Shaping a nanobody against a DUF6922 protein

The target was a DUF6922 domain-containing protein from the Patescibacteria group, possibly a single domain of it: MNKIKEKQNFKKTFPRIPENWQGILWSCNIKKLDWEKDKNYIIHQVLMYGDLNDIALLFKIYSKKEMREVFKKKPMKIYTPQTFNFIKKIILGIRDKSLSPEKYVKTLY

The starting binder was a 125-residue nanobody: QVQLQESGGGLVQPGGSLRLSCAASGFTISDYSMGWFRQAPGKEREFVAASFKIDGELNYADSVKGRFTISTDNAKNTVYLQMNSLNSGDTAVYYCAAQRVTLRGGSYVPLMQYWGQGTQVTVSS

Computed backbone of the complex, before any changes:
Amino acid sequence: MNKIKEKQNFKKTFPRIPENWQGILWSCNIKKLDWEKDKNYIIHQVLMYGDLNDIALLFKIYSKKEMREVFKKKPMKIYTPQTFNFIKKIILGIRDKSLSPEKYVKTLY
Amino acid sequence: QVQLQESGGGLVQPGGSLRLSCAASGFTISDYSMGWFRQAPGKEREFVAASFKIDGELNYADSVKGRFTISTDNAKNTVYLQMNSLNSGDTAVYYCAAQRVTLRGGSYVPLMQYWGQGTQVTVSS
Repeated sequence: MNKIKEKQNFKKTFPRIPENWQGILWSCNIKKLDWEKDKNYIIHQVLMYGDLNDIALLFKIYSKKEMREVFKKKPMKIYTPQTFNFIKKIILGIRDKSLSPEKYVKTLY
Repeated sequence: QVQLQESGGGLVQPGGSLRLSCAASGFTISDYSMGWFRQAPGKEREFVAASFKIDGELNYADSVKGRFTISTDNAKNTVYLQMNSLNSGDTAVYYCAAQRVTLRGGSYVPLMQYWGQGTQVTVSS
């Protein structure tokens, strides 16, 4: 019981957003972002534009459950088809076939 | 209905200058963060420059700091990238991007993100 409560309070100890993420989180000044308040933006931008090391850091901040919930419930239309499939199937392990790629995959043209 | 259209690319000698334009239609650029990206052959797309909507600040990739300048003309609904002191490492297709991000209760809420078709910049000696 106490470890479950400590795990939830774990969110109070956030590191600084890495300075080199400014190019990933390119539409906002990272010095004004908050890991909790801006998690939808941070998660999607890092999942699309970050490398595997950046995604690994993301999982040190957010639980896999949180990541899945943001991805499924707060879609952003920023992904390539290849990255959408990779993030959904490999990174997040989502098998829900009802997810519409239309809400995630951008049209470059 | 939304469109971003880049122009101004071309062939330029090392040390030269070029100004890219990105005209927006279907939305007002003053409501958006605007950005420039580039993709060289065989490489991943990389960030070049951005103008942040919320605080009005500018940011540049280290590789272009001091040489490139992003600016906007709200009357023409156009964002620019002034590129000076060009070198062969700047050869790429350059893309304009827009993303509306608002504040709601002090947190950023991401909205639609749009991308242009790209314009080729070639720096050759």

The site centered on a target loop running from W26 to N29, flanked by helices carrying Q22, K32, Y41 and Y49. Target W26 lay against the binder's F37, F47, A97, Q99 and Q113. The binder's CDR1 met target S27, CDR2 reached N29 and K32, and CDR3 extended toward D38 and Y41. Numbering is sequential along each chain, with no antibody scheme. All structures and binding effects here were computed, not measured, and may be mistaken.

The S33→V mutant, in CDR1, was predicted to bind more weakly than the starting design. The serine had rested on target S27 and hydrogen-bonded to its backbone. Valine has a branch and no hydroxyl, and the model could not place this mutant reliably, so the serine stayed.

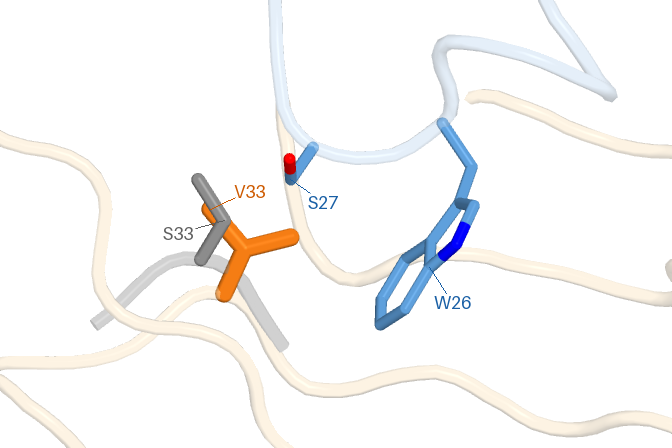
S33→V beside target W26 and S27, with the old side chain gray, the new one orange and the target's residues blue. Each close-up shows one of several predicted models, with close polar atoms joined by dashes; the text goes by what most predictions agree on, which may be fewer bonds.

Y108→L, in CDR3, increased predicted affinity and became the best design so far. The tyrosine had lain against target C28, L33 and D38, while leucine touched C28 and Y41. Binder N59 and Q99 gained hydrogen bonds to target Q22 and Q45, and those to target K37 and Y49 were lost. The smaller side chain may have let the loop settle differently.

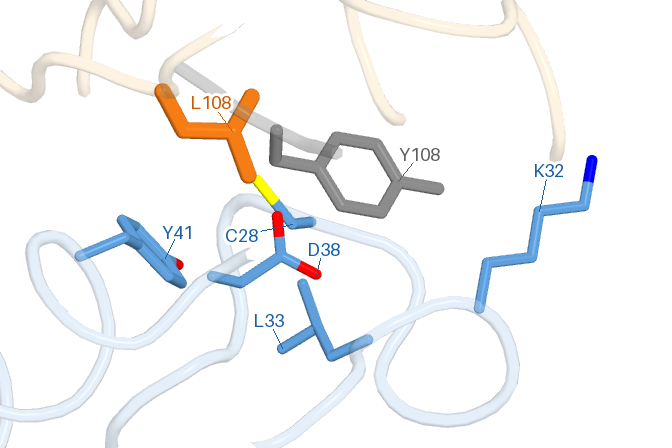
Y108→L with target C28, K32, L33, D38 and Y41.

A mutant combining F52→I in CDR2 with A98→F and M112→P in CDR3 was predicted to bind more tightly still, and all three changes were kept. Isoleucine held on to target S27 and C28 but gave up the ring's contacts with W26 and N29. Position 98 only grazed target W26 before and after, and 112 moved from target I78 to K106. Binder A50 came against W26, while S33 lost its hydrogen bond. Proline may have stiffened CDR3, but no single change could be credited.

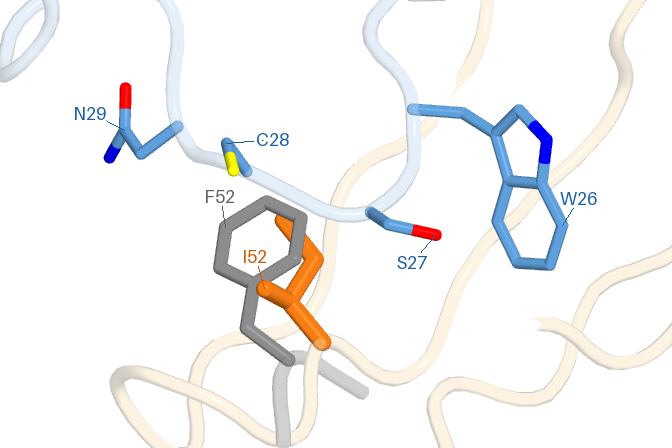
F52→I with target W26, S27, C28 and N29.

E57→A, in CDR2, left predicted affinity about the same and was not kept. The glutamate's hydrogen bond to target N29 and salt bridge to K32 both disappeared. They were apparently dispensable, perhaps because binder D55 could serve the same partners.

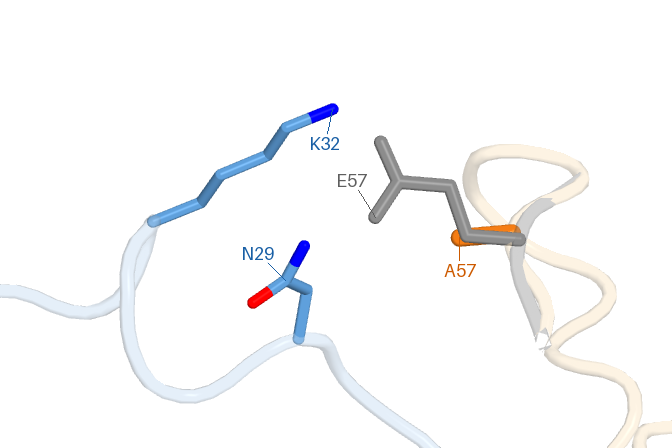
E57→A near target N29 and K32.

With T102→E, in CDR3, the binder was about as likely to bind, by the model, and the threonine stayed. Neither residue made lasting contact with the target. Elsewhere, binder S33 regained its hydrogen bond and V101 left target Y41.

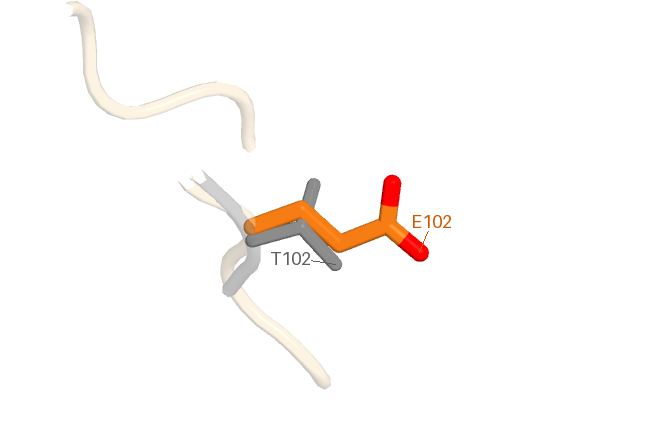
T102→E, with no target residue close enough to be drawn.

Predicted affinity fell sharply with I52→Y, which was dropped. Isoleucine had sat on target S27 and C28, and tyrosine gave no dependable binding arrangement. Since phenylalanine had fitted earlier, the trouble may have been the added hydroxyl, or a ring no longer suiting the altered binder.

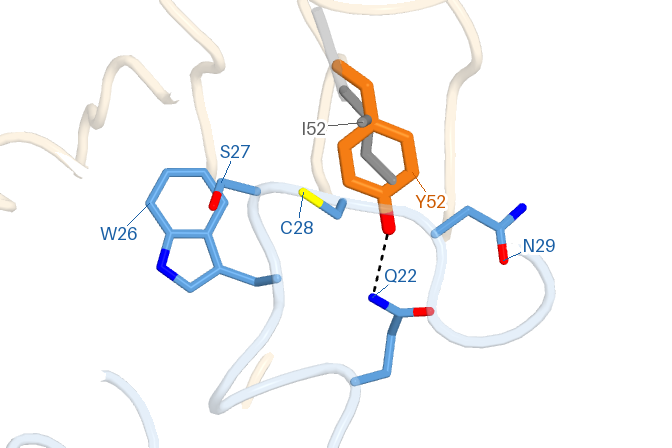
I52→Y with target Q22 and W26 through N29.

The P112→E mutant was predicted to bind more weakly and was set aside. Proline had leaned on target K106, whereas glutamate merely brushed K77 and T107, forming no salt bridge with either lysine. New packing by binder Y114 and W115 did not compensate. Like methionine before it, proline offered a nonpolar surface, which this spot may prefer.

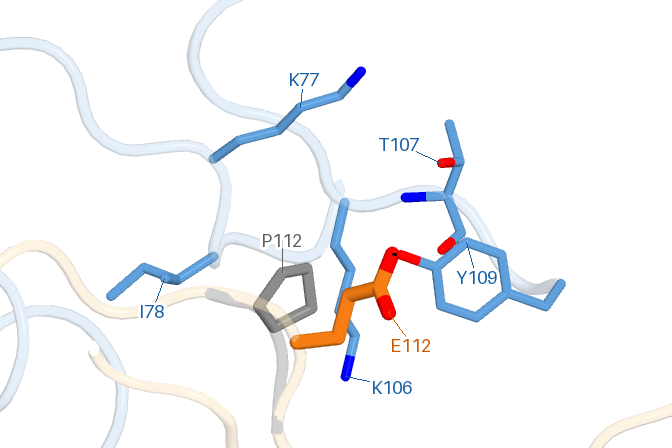
P112→E among target K77, I78, K106, T107 and Y109.

E57→R made the binder far less likely to bind, by the model, and was discarded. The glutamate had engaged target N29 and K32, and with arginine no convincing complex emerged. Given that alanine was tolerated, the likely problem was a long, positive side chain beside target K32.

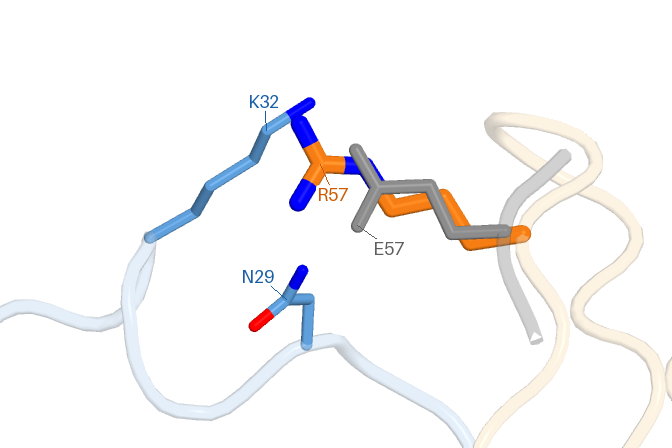
E57→R near target N29 and K32.

Together, S33→I in CDR1 and A97→V and L111→I in CDR3 greatly decreased predicted affinity, and none was kept. Binder S33 and A97 had both touched target W26, while L111 had only skimmed I78. The mutant could not be placed reliably. Added bulk around the tryptophan was a plausible cause, though the changes were not separated.

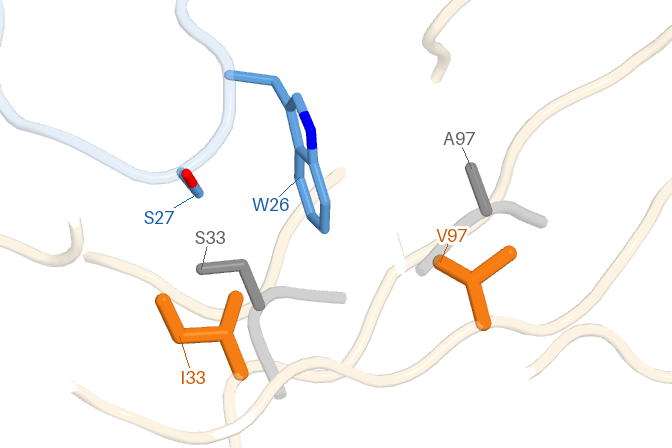
S33→I and A97→V beside target W26 and S27.

P110→H, in CDR3, was predicted to bind more tightly and became the best design so far. Proline had packed against target Y41, M76 and I78. Histidine kept Y41 and added a hydrogen bond to D38, which proline cannot donate. The binder also shifted, bringing its L4 onto target Y109 and restoring the S33 hydrogen bond. The costs were the E57 salt bridge, the N59 hydrogen bond and a close approach of binder R45 to the like-charged target K106. The gain may reflect both the new bond and the new seating.

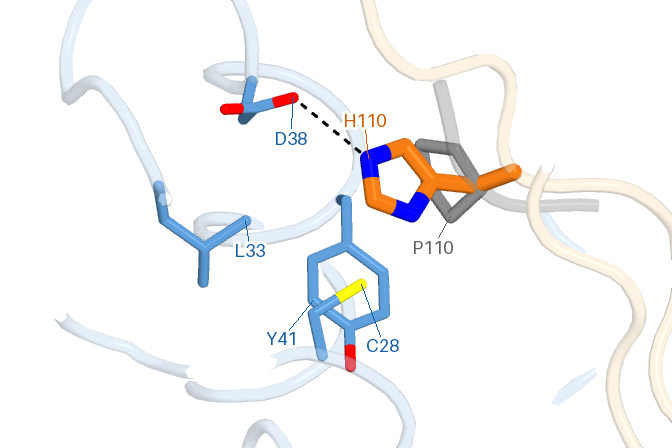
P110→H with target C28, L33, D38 and Y41, the old binder laid onto the new pose.

The mutant carrying I52→T, L108→K and Y114→I was predicted to bind much more weakly and was dropped. Binder L108 had by now only loose contacts, and lysine there gained a salt bridge to target D38 and a hydrogen bond to the K32 backbone. However, threonine kept only C28 of the target's S27 to N29 stretch, and binder positions 2, 4 and 114 all left target Y109. The lost packing probably outweighed the polar gains.

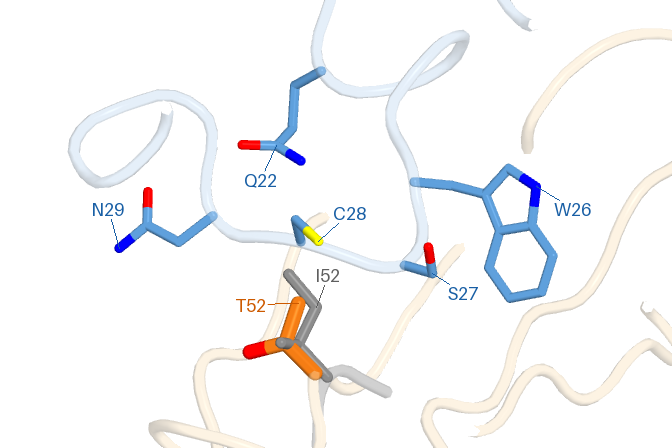
I52→T with target Q22 and W26 through N29.

A large decrease in predicted affinity followed A50→P and N59→W in CDR2, made together with L108→Y, so none was retained. Binder A50 and N59 had touched target W26 and Q22. The mutant docked differently, with its proline on target A56, its tryptophan on target A56, F59 and K60, and its tyrosine on target M48 and Y49. Tyrosine had been compatible with the original site, which casts more suspicion on the CDR2 changes.

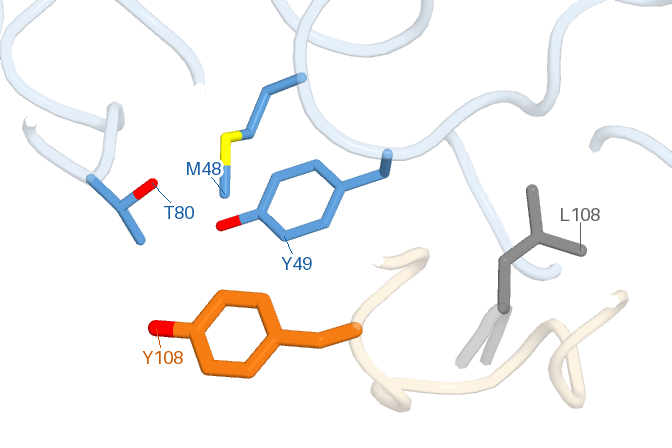
L108→Y with target M48, Y49 and T80, the old binder laid onto the new pose.

S33→V, now made on the best design so far, was predicted to bind far more weakly and was again dropped. Serine had been hydrogen-bonded to the target S27 backbone, and valine once more left the placement uncertain. An earlier improved design had managed without that bond, so crowding by the branched side chain may matter as well.

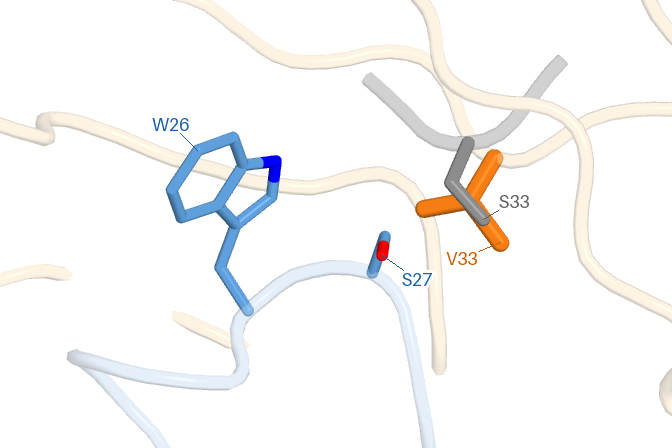
S33→V beside target W26 and S27.

With F98→Y, the binder was much less likely to bind, by the model, and phenylalanine stayed. That residue had hardly touched target W26, yet the added hydroxyl left no reliable complex. The contacts did not explain this.

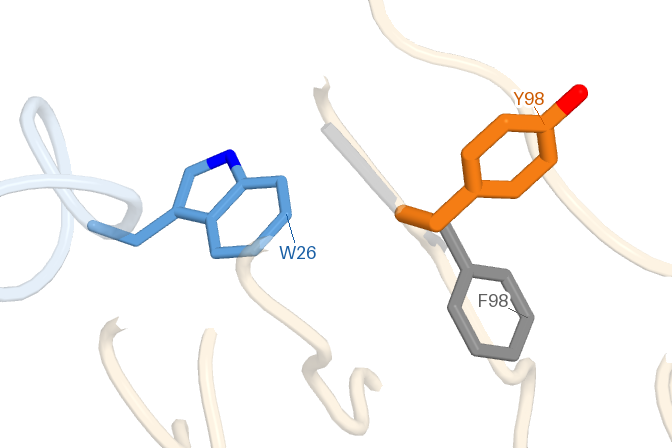
F98→Y near target W26.

D55→T, in CDR2, lowered predicted affinity steeply and was not kept. Aspartate had hydrogen-bonded to target N29 and paired with K32, while the neutral threonine only grazed N29. The binder shifted, and its H110 lost the bond to target D38. Unlike E57, this acid seemed to anchor the interface.

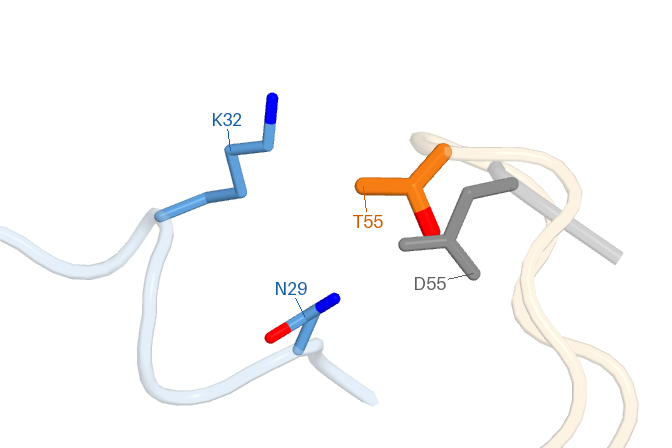
D55→T near target N29 and K32.

The A50→M mutant was predicted to bind much more weakly, so alanine remained. Its methyl group had sat directly against target W26, and with methionine the model found no trustworthy fit. There was probably no room for a longer side chain.

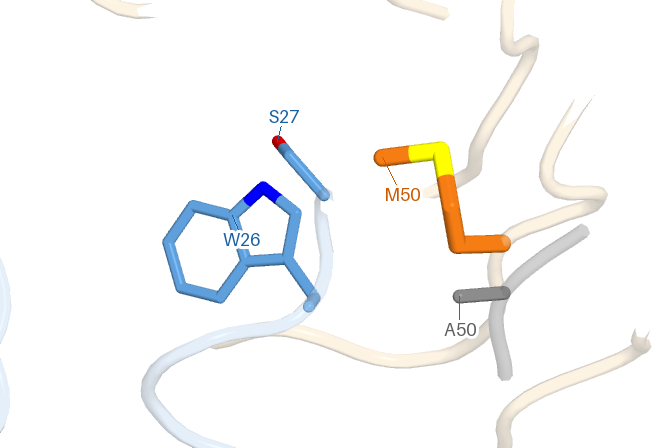
A50→M beside target W26 and S27.

Combining S33→T, A50→L and Q99→E, one in each CDR, greatly decreased predicted affinity, and the mutant was discarded. Binder S33 and Q99 had hydrogen-bonded to target S27, while A50 and Q99 touched W26. No dependable complex remained. Threonine kept a hydroxyl but added a branch, leucine added bulk, and glutamate replaced a hydrogen-bond donor with a charge, so any of them could have contributed.

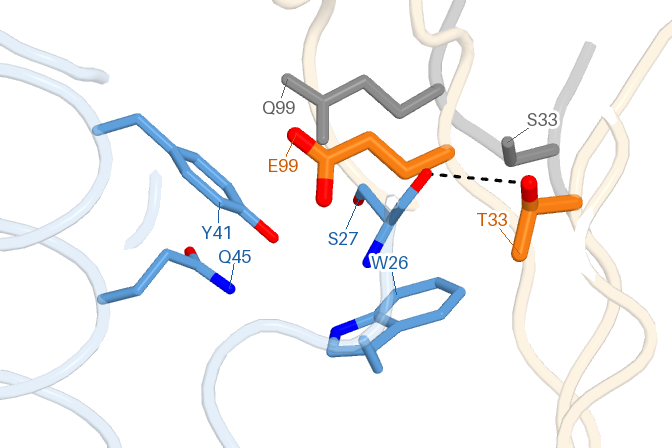
Q99→E and S33→T with target W26, S27, Y41 and Q45.

The best design overall carried F52→I, A98→F, Y108→L, P110→H and M112→P. It was predicted to bind far more tightly than the starting nanobody, with a confidently modelled interface: QVQLQESGGGLVQPGGSLRLSCAASGFTISDYSMGWFRQAPGKEREFVAASIKIDGELNYADSVKGRFTISTDNAKNTVYLQMNSLNSGDTAVYYCAFQRVTLRGGSLVHLPQYWGQGTQVTVSS

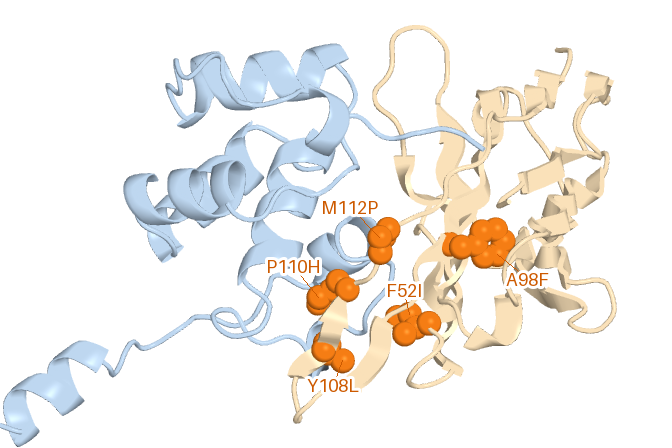
The whole final complex, with the target pale blue, the binder pale orange and the side chains that differ from the start as orange spheres.

The predictions favor a binder that encloses target W26 with F37, F47, A50, A97, Q99 and Q113, keeps alanine at 50, and meets target S27 with an unbranched serine at 33 and a glutamine at 99. Along target S27 to N29, they favor a hydrophobic residue such as isoleucine at binder position 52, with aspartate at 55 to engage N29 and K32. In CDR3 they favor leucine over tyrosine at 108, proline over glutamate at 112, and histidine at 110 to reach target D38 and Y41. Binder V2, L4, Y114, W115 and Q117 complete the modelled interface around target Y109. Position 102 appears tolerant, and 57 can lose its acid. The predictions argue against extra bulk beside target W26, branching at binder position 33, arginine at 57, tyrosine at 52 or 98, and losing the acid at 55.